A binder for this site must grip a surface where charge and hydrophobic character are mixed. The target is a DUF167 domain-containing protein from Elusimicrobiota, and its strands present lysines and an arginine alongside tyrosine, valine and leucine. Lysine poses the problem in miniature: its charged tip can pair with an acid, while its hydrocarbon stem can lie against a ring. All structures and outcomes here are computed, with no measured affinities behind them.

Target: MGQYIKVKVHAGEKKNRFEQLAPDRFEIWVKAPAQEGRANQAVREVLAQALGVPPEQLSLVKGVTSPSKLFLKRG

Starting nanobody: DVQLVESGGGVVQPGGSLRLSCVASGYIFFFDDLGWYRQAPGKEREKVAHINYGGSTDYADSAKGRFTISRDESKNTVYLQMNSLRPEDTAAYYCRARDDFFKLDYWGQGTLVTVSS

Predicted structure:
């Protein structure tokens, strides 16, 4: 089993940024709009950068169309 | 939405054992707290046992050494193993799944445990 990471997302922002609230909890702001899941890839990239892992190790498990997102980190 | 369904309650003699199961309709193992509560007639609902996301457990004093909470991710189920049961353990037992970050809080409908001779 991998590690679950909980993310609250703010889409359509002026800059991409993050705040780590705990080892497994992040708030992430992205420029990409929320519509049609466009923010999801941007969020994955920001989270990967924050964790120091390749984005390919992160899978979006829940919250495809929701600002409350659950990622699974493999490894 | 998550629904929690408890089972495994029943009538047992003092000193006996029961294993309660709580099956969830959705994935619950990312939740901050999975736990068991109980409510005896005329009393307030009280915590019995909790297990957090990281696997750490916490027990009410009345349960320590006798009850064990566990989980099985493959069956999406949380268990309460109850040993050395006493008449004062008689109560309705409720499963709870709670997450502070996402503000989620689900309760089951309960399963009745009666400990009598």
């Amino acid at each position: 089993m991998g590690q679950y990471i909980k993310v609250k997302v703010h889409a359509g922002e002026k800059k991409n940024r993050f705040e780590q609230l705990a080892p497994d909890r992040f708030e992430i702001w992205v420029k990409a709009p929320a519509q049609e899941g466009r923010a999801n890839q941007a969020v994955r990239e920001v989270l990967a950068q924050a964790l120091g892992v390749p984005p390919e190790q992160l899978s979006l498990v829940k919250g495809v169309t929701s600002p409350s997102k659950l990622f699974l980190k493999r490894g | 939405d998550v629904q929690l369904v408890e089972s495994g309650g029943g009538v047992v003699q003092p000193g006996g054992s029961l294993r309660l199961s709580c099956v969830a309709s959705g994935y619950i193992f990312f939740f901050d707290d999975l736990g068991w509560y109980r409510q005896a007639p005329g009393k307030e609902r009280e915590k019995v046992a909790h297990i957090n996301y990281g696997g750490s457990t916490d027990y009410a004093d009345s349960a320590k050494g006798r009850f064990t909470i566990s989980r099985d991710e493959s069956k999406n189920t949380v268990y309460l193993q109850m040993n050395s049961l006493r008449p004062e353990d008689t109560a309705a037992y409720y499963c709870r799944a709670r997450d502070d970050f996402f503000k989620l809080d689900y309760w089951g409908q309960g399963t009745l445990v009666t400990v009598s001779s």

Residues are numbered sequentially along each chain, without an antibody scheme. In the starting model, the binder's Tyr27 and Phe30 (CDR1) and Tyr53 (CDR2) surround target Tyr4. Its Phe30, Phe101 and Phe102, the latter two in CDR3, lie against target Lys6, which also forms salt bridges with binder Asp32 (CDR1) and Asp99 (CDR3). Each mutant is made from the baseline, the best design so far, and compared with it.

With Y53T+F102D, predicted affinity is much lower. Tyr53 rested on target Tyr4 and hydrogen-bonded to its backbone, while Phe102 covered target Lys6 and Ser68. The mutant cannot be placed reliably on the target. Losing two rings may cost more than an added acid can repay on this basic surface.

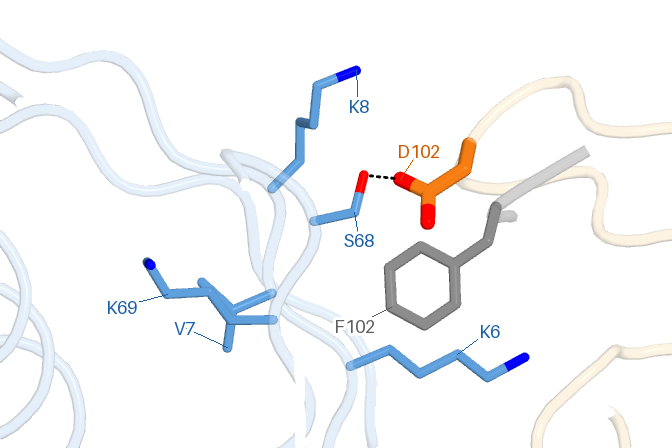
F102D beside target Lys6, Ser68 and Lys69, with the old side chain gray, the new one orange and target residues blue. Throughout, dashed lines are the polar contacts of just the one model drawn; a bond that most other predictions lack is treated as absent in the text.

D99L sends computed binding sharply down. Leucine is close to aspartate in size but cannot keep the salt bridge to target Lys6, and the binding mode becomes uncertain. Since this mutation stands alone, it suggests that the charge pair matters.

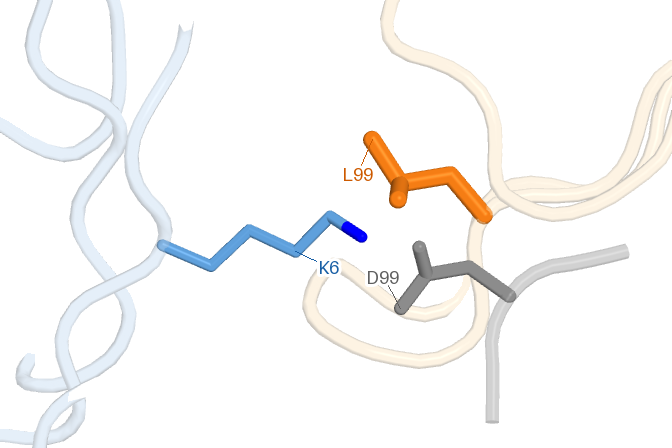
D99L next to target Lys6.

Y27V+D32Y+F101W scores far below the baseline. It removes Tyr27's ring and hydrogen bond from target Tyr4, gives up Asp32's salt bridges to target Lys6 and Arg25, and enlarges the ring lying on target Lys6, Val7, Lys8 and Arg25. No dependable complex emerges, and the blame cannot be divided.

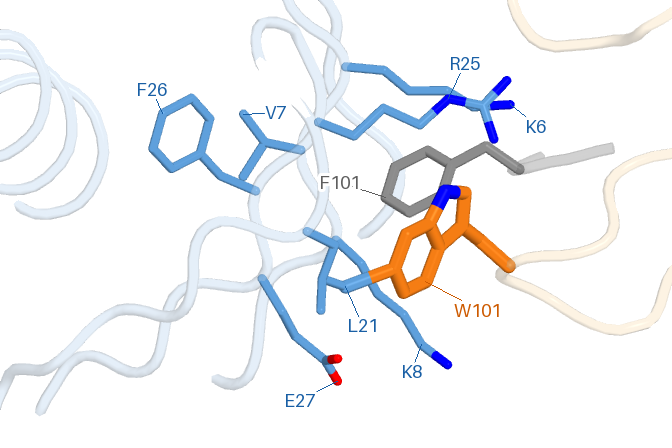
F101W among target Lys6, Val7, Lys8 and Arg25.

D33E+L34M+Y53F ranks lower. Asp33 and Leu34 in CDR1 had no stable contact with the target, while Phe53 lacks the hydroxyl of the tyrosine that bonded to target Tyr4's backbone. The arrangement is now unresolved; either that hydroxyl or the support of CDR1 could be responsible.

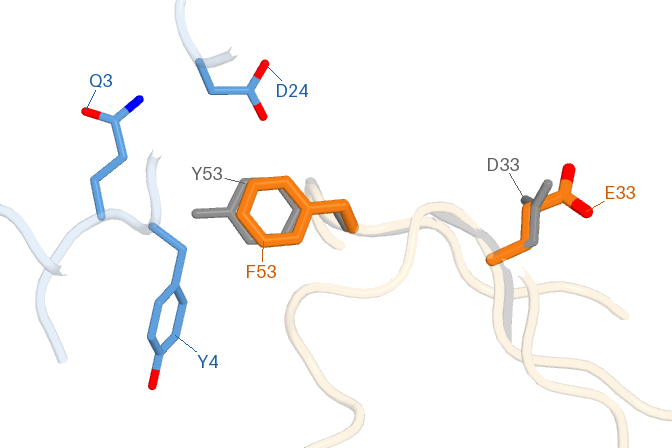
Y53F and D33E, laid onto the baseline's pose, near target Gln3, Tyr4 and Asp24.

F30Y+F31A is inferior by the score. Phe30 sat against target Tyr4, Lys6 and Leu70, with a backbone hydrogen bond to Lys6, whereas Phe31 only grazed Lys6. The model offers no trustworthy placement, so we cannot separate the added hydroxyl from the lost neighboring ring.

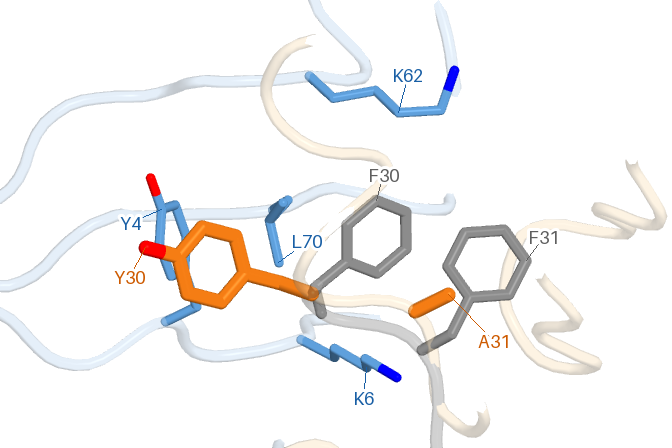
F30Y and F31A with target Tyr4, Lys6, Lys62 and Leu70.

For F30M, predicted affinity is lower. Methionine is hydrophobic but flexible, and the complex loses definition. A flat, rigid ring probably fits better among target Tyr4, Lys6 and Leu70.

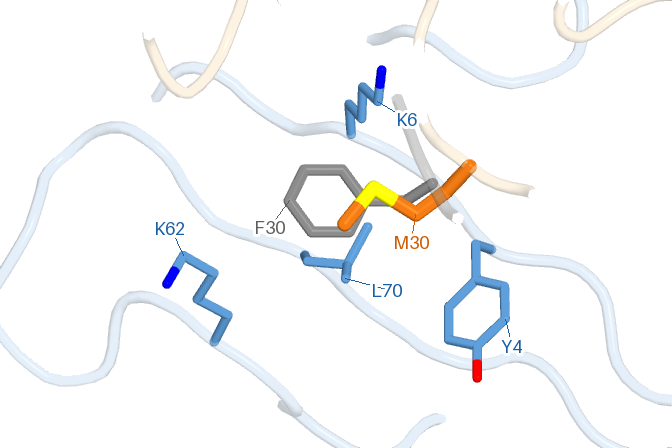
F30M facing target Tyr4, Lys6, Lys62 and Leu70.

Computed binding goes down with Y53W+D99E. Both mutations preserve chemical class, but one widens the ring at target Tyr4 and the other lengthens the acid paired with target Lys6. The docking is left in doubt, perhaps because size matters at one or both positions.

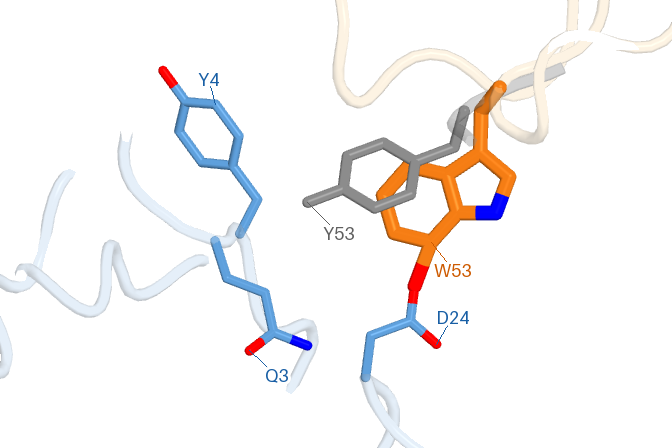
Y53W near target Gln3, Tyr4 and Asp24.

D99Y+F101D+F102L ranks far lower. All of these CDR3 residues engaged target Lys6, Asp99 by charge and the phenylalanines by nonpolar contact. The mutant finds no settled orientation, so an acid at 101 apparently cannot make up for the combined losses.

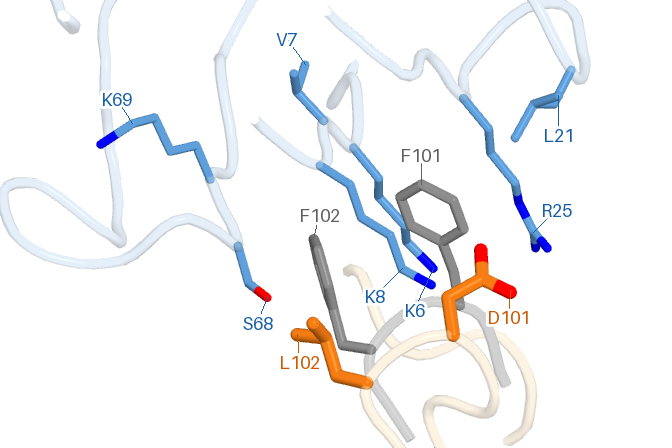
F101D and F102L, laid onto the baseline's pose, beside target Lys6, Lys8, Arg25 and Ser68.

F31G+D32T+F102Q gives much lower predicted affinity. Threonine cannot reproduce Asp32's salt bridges, glutamine replaces the ring on target Lys6 and Ser68, and glycine may loosen CDR1. With the new geometry undetermined, each is a plausible contributor.

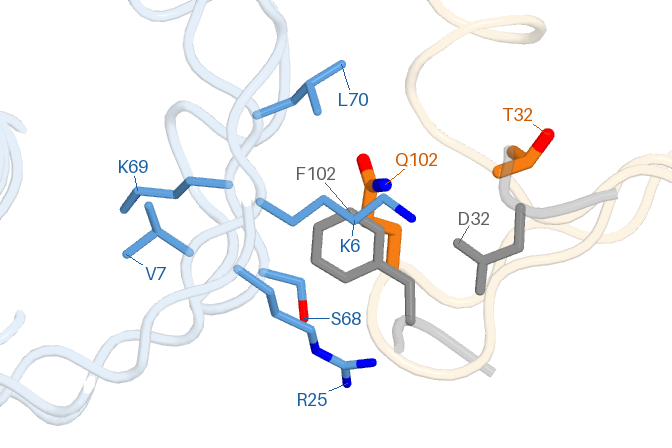
F102Q and D32T around target Lys6, Arg25 and Ser68.

D32E+Y53F+F101E falls far below the baseline. It lengthens the acid serving target Lys6 and Arg25, removes the hydroxyl at 53, and trades Phe101's broad contact for a negative charge. Again the model cannot position the binder with confidence, which suggests that opposite charge alone is insufficient here.

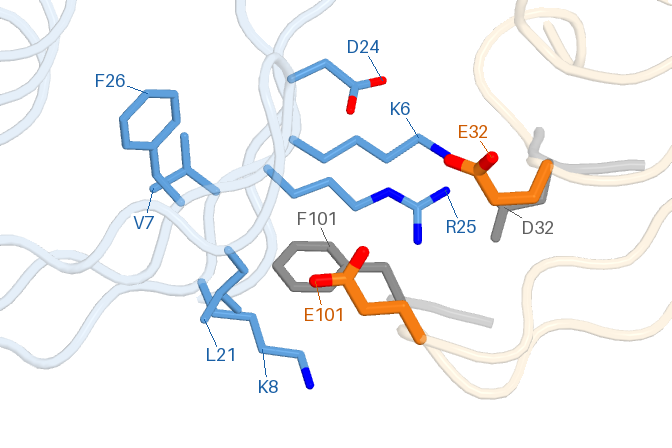
F101E and D32E, laid onto the baseline's pose, near target Lys6, Lys8 and Arg25.

Y27S ranks higher and becomes the baseline. Serine merely brushes target Tyr4, where tyrosine made both a hydrogen bond and a close fit. Elsewhere, binder Tyr53 gains contact with target Asp24, Phe101 with Ser68, and Phe102 with Lys62, while Asp32's bridge to target Arg25 and Phe101's backbone bond to target Lys8 disappear. Removing the ring may let the binder settle differently, so a mutation must be judged across the whole interface.

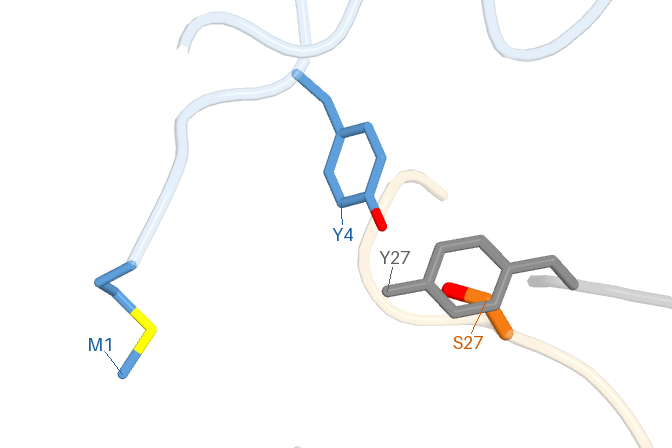
Y27S near target Met1 and Tyr4.

With F29R, computed binding drops steeply. Phe29 in CDR1 had no persistent target contact, yet the mutant has no reliable bound structure. The contacts do not explain this; the ring might help shape its loop.

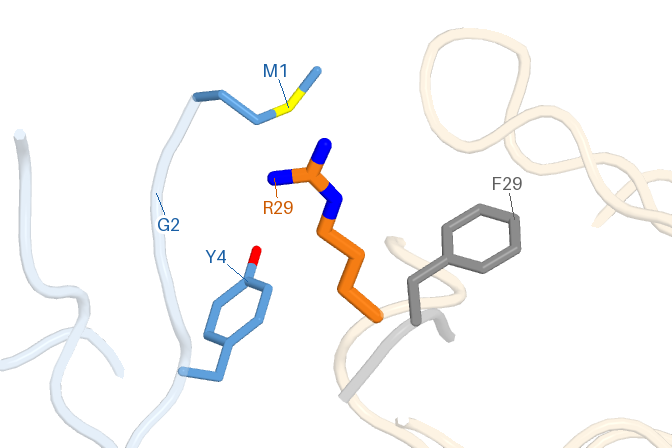
F29R, laid onto the baseline's pose, near target Met1, Gly2 and Tyr4.

G54R is far inferior by the score. Gly54 in CDR2 made no lasting contact, and arginine only skims target Asp24. Binder Asp32 regains its bridge to target Arg25, while Tyr53 loses its bond to target Tyr4's backbone. The arginine may be adding bulk without securing a charge partner.

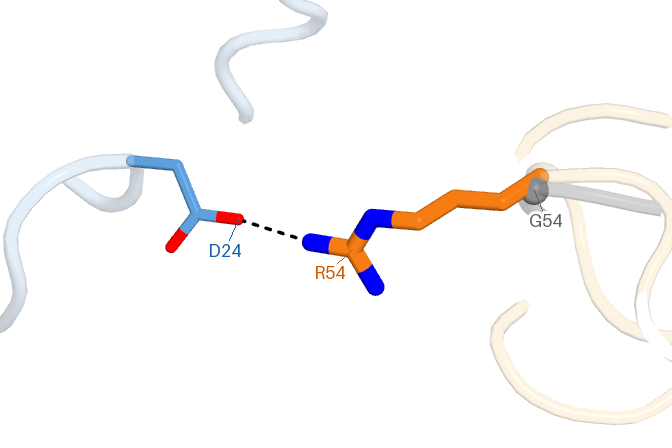
G54R near target Asp24, with the old binder laid onto the new pose.

S27W+G54R scores below the baseline. Tryptophan, like serine, hardly reaches target Tyr4, and Arg54 holds no regular contact. Binder Tyr53 gains a hydrogen bond to target Asp24, but Phe102 leaves target Lys69. Neither large side chain appears to contribute much directly.

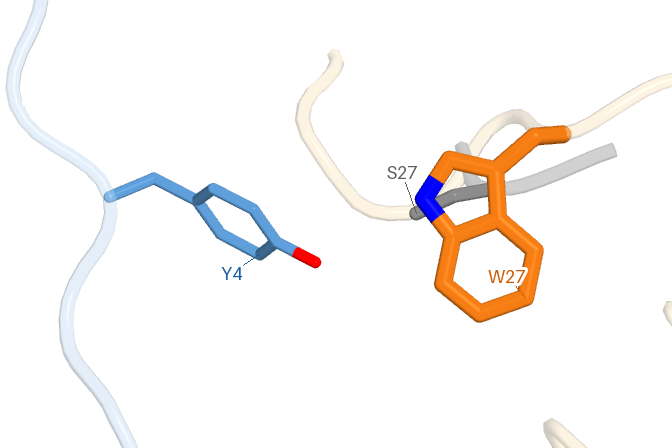
S27W beside target Tyr4.

For F30Y+F31M, predicted affinity is higher, and both mutations join Ser27 in the baseline. Tyr30 retains the contacts with target Tyr4 and Leu70 and the backbone bond to Lys6, and now also reaches target Lys62. Met31 gives up a faint touch on target Lys6, and Tyr53 no longer rests on target Asp24. Tyrosine's extra reach could help, but F30Y ranked lower when paired with Ala31 in the Tyr27 background, so context seems to matter.

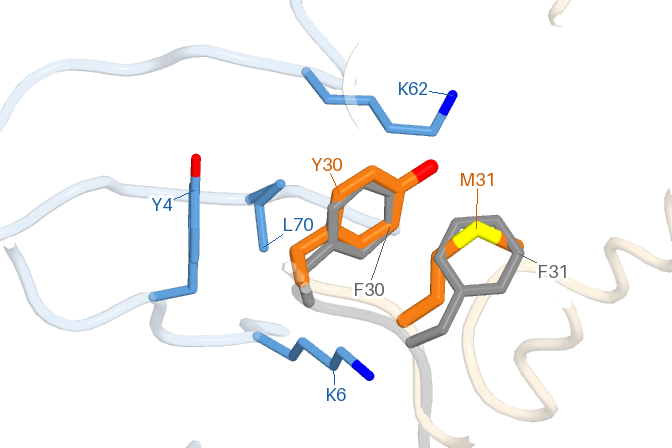
F30Y and F31M alongside target Tyr4, Lys6, Lys62 and Leu70.

S27W+F29R ranks lower. Trp27 again has only marginal contact with target Tyr4, while Arg29 lies against that residue and hydrogen-bonds to it, where Phe29 only grazed it. These added contacts do not account for the decline.

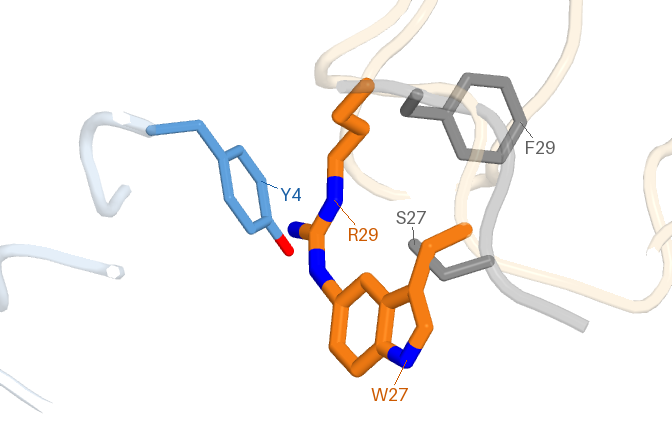
F29R and S27W beside target Tyr4.

Computed binding goes up with S27M+D32E+G54R, which becomes the baseline. Met27 lightly touches target Tyr4, Val61 and Leu70, and Glu32 barely reaches target Lys6, giving up Asp32's salt bridge. Arg54 now forms a salt bridge with target Asp24, and Tyr53 leaves target Tyr4 to rest on Asp24 and hydrogen-bond to it. This CDR2 anchor may outweigh the losses, though no single mutation can take the credit, and G54R alone ranked far lower.

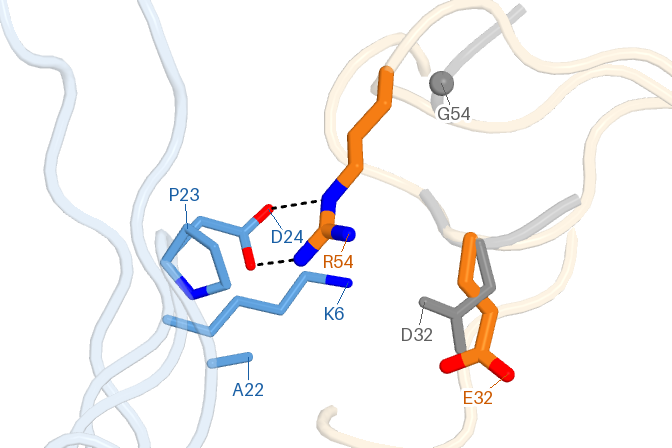
D32E and G54R with target Lys6, Ala22, Pro23 and Asp24.

This design is the best overall, carrying Y27M+F30Y+F31M+D32E+G54R relative to the start. It ranks far higher than the starting nanobody, with moderate confidence in its predicted interface.

Final nanobody: DVQLVESGGGVVQPGGSLRLSCVASGMIFYMEDLGWYRQAPGKEREKVAHINYRGSTDYADSAKGRFTISRDESKNTVYLQMNSLRPEDTAAYYCRARDDFFKLDYWGQGTLVTVSS

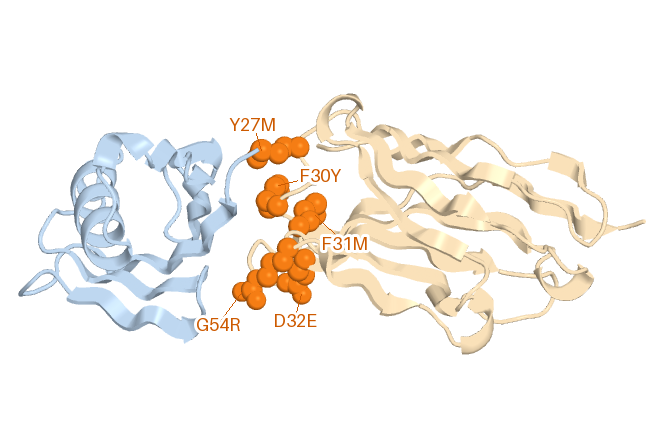
The whole final complex, target pale blue and binder pale orange, with side chains that differ from the start as orange spheres.

The predictions favor a binder that combines aromatic cover with well-placed charges. Target Lys6 is the center: binder Asp99 pairs with its charge, Phe101 and Phe102 lie against it, and position 30 hydrogen-bonds to it through the backbone. Phe101 extends over target Val7, Lys8, Arg25 and Ser68, and Phe102 over target Lys62, Ser68, Lys69 and Leu70, although both were only ever replaced alongside other mutations. Position 30 favors a ring, here tyrosine, against target Tyr4, Lys62 and Leu70. Binder Tyr53 and Arg54 hold target Asp24, with arginine favored only in the combination where its salt bridge forms.

At binder position 27, serine or methionine appears in the higher-ranking designs, and the salt bridge from position 32 can be spared in the final setting. The predictions argue against leucine at 99, methionine at 30 and arginine at 29, and give no support to tryptophan at 27 or to trading the CDR3 rings for acids simply because the target surface is basic.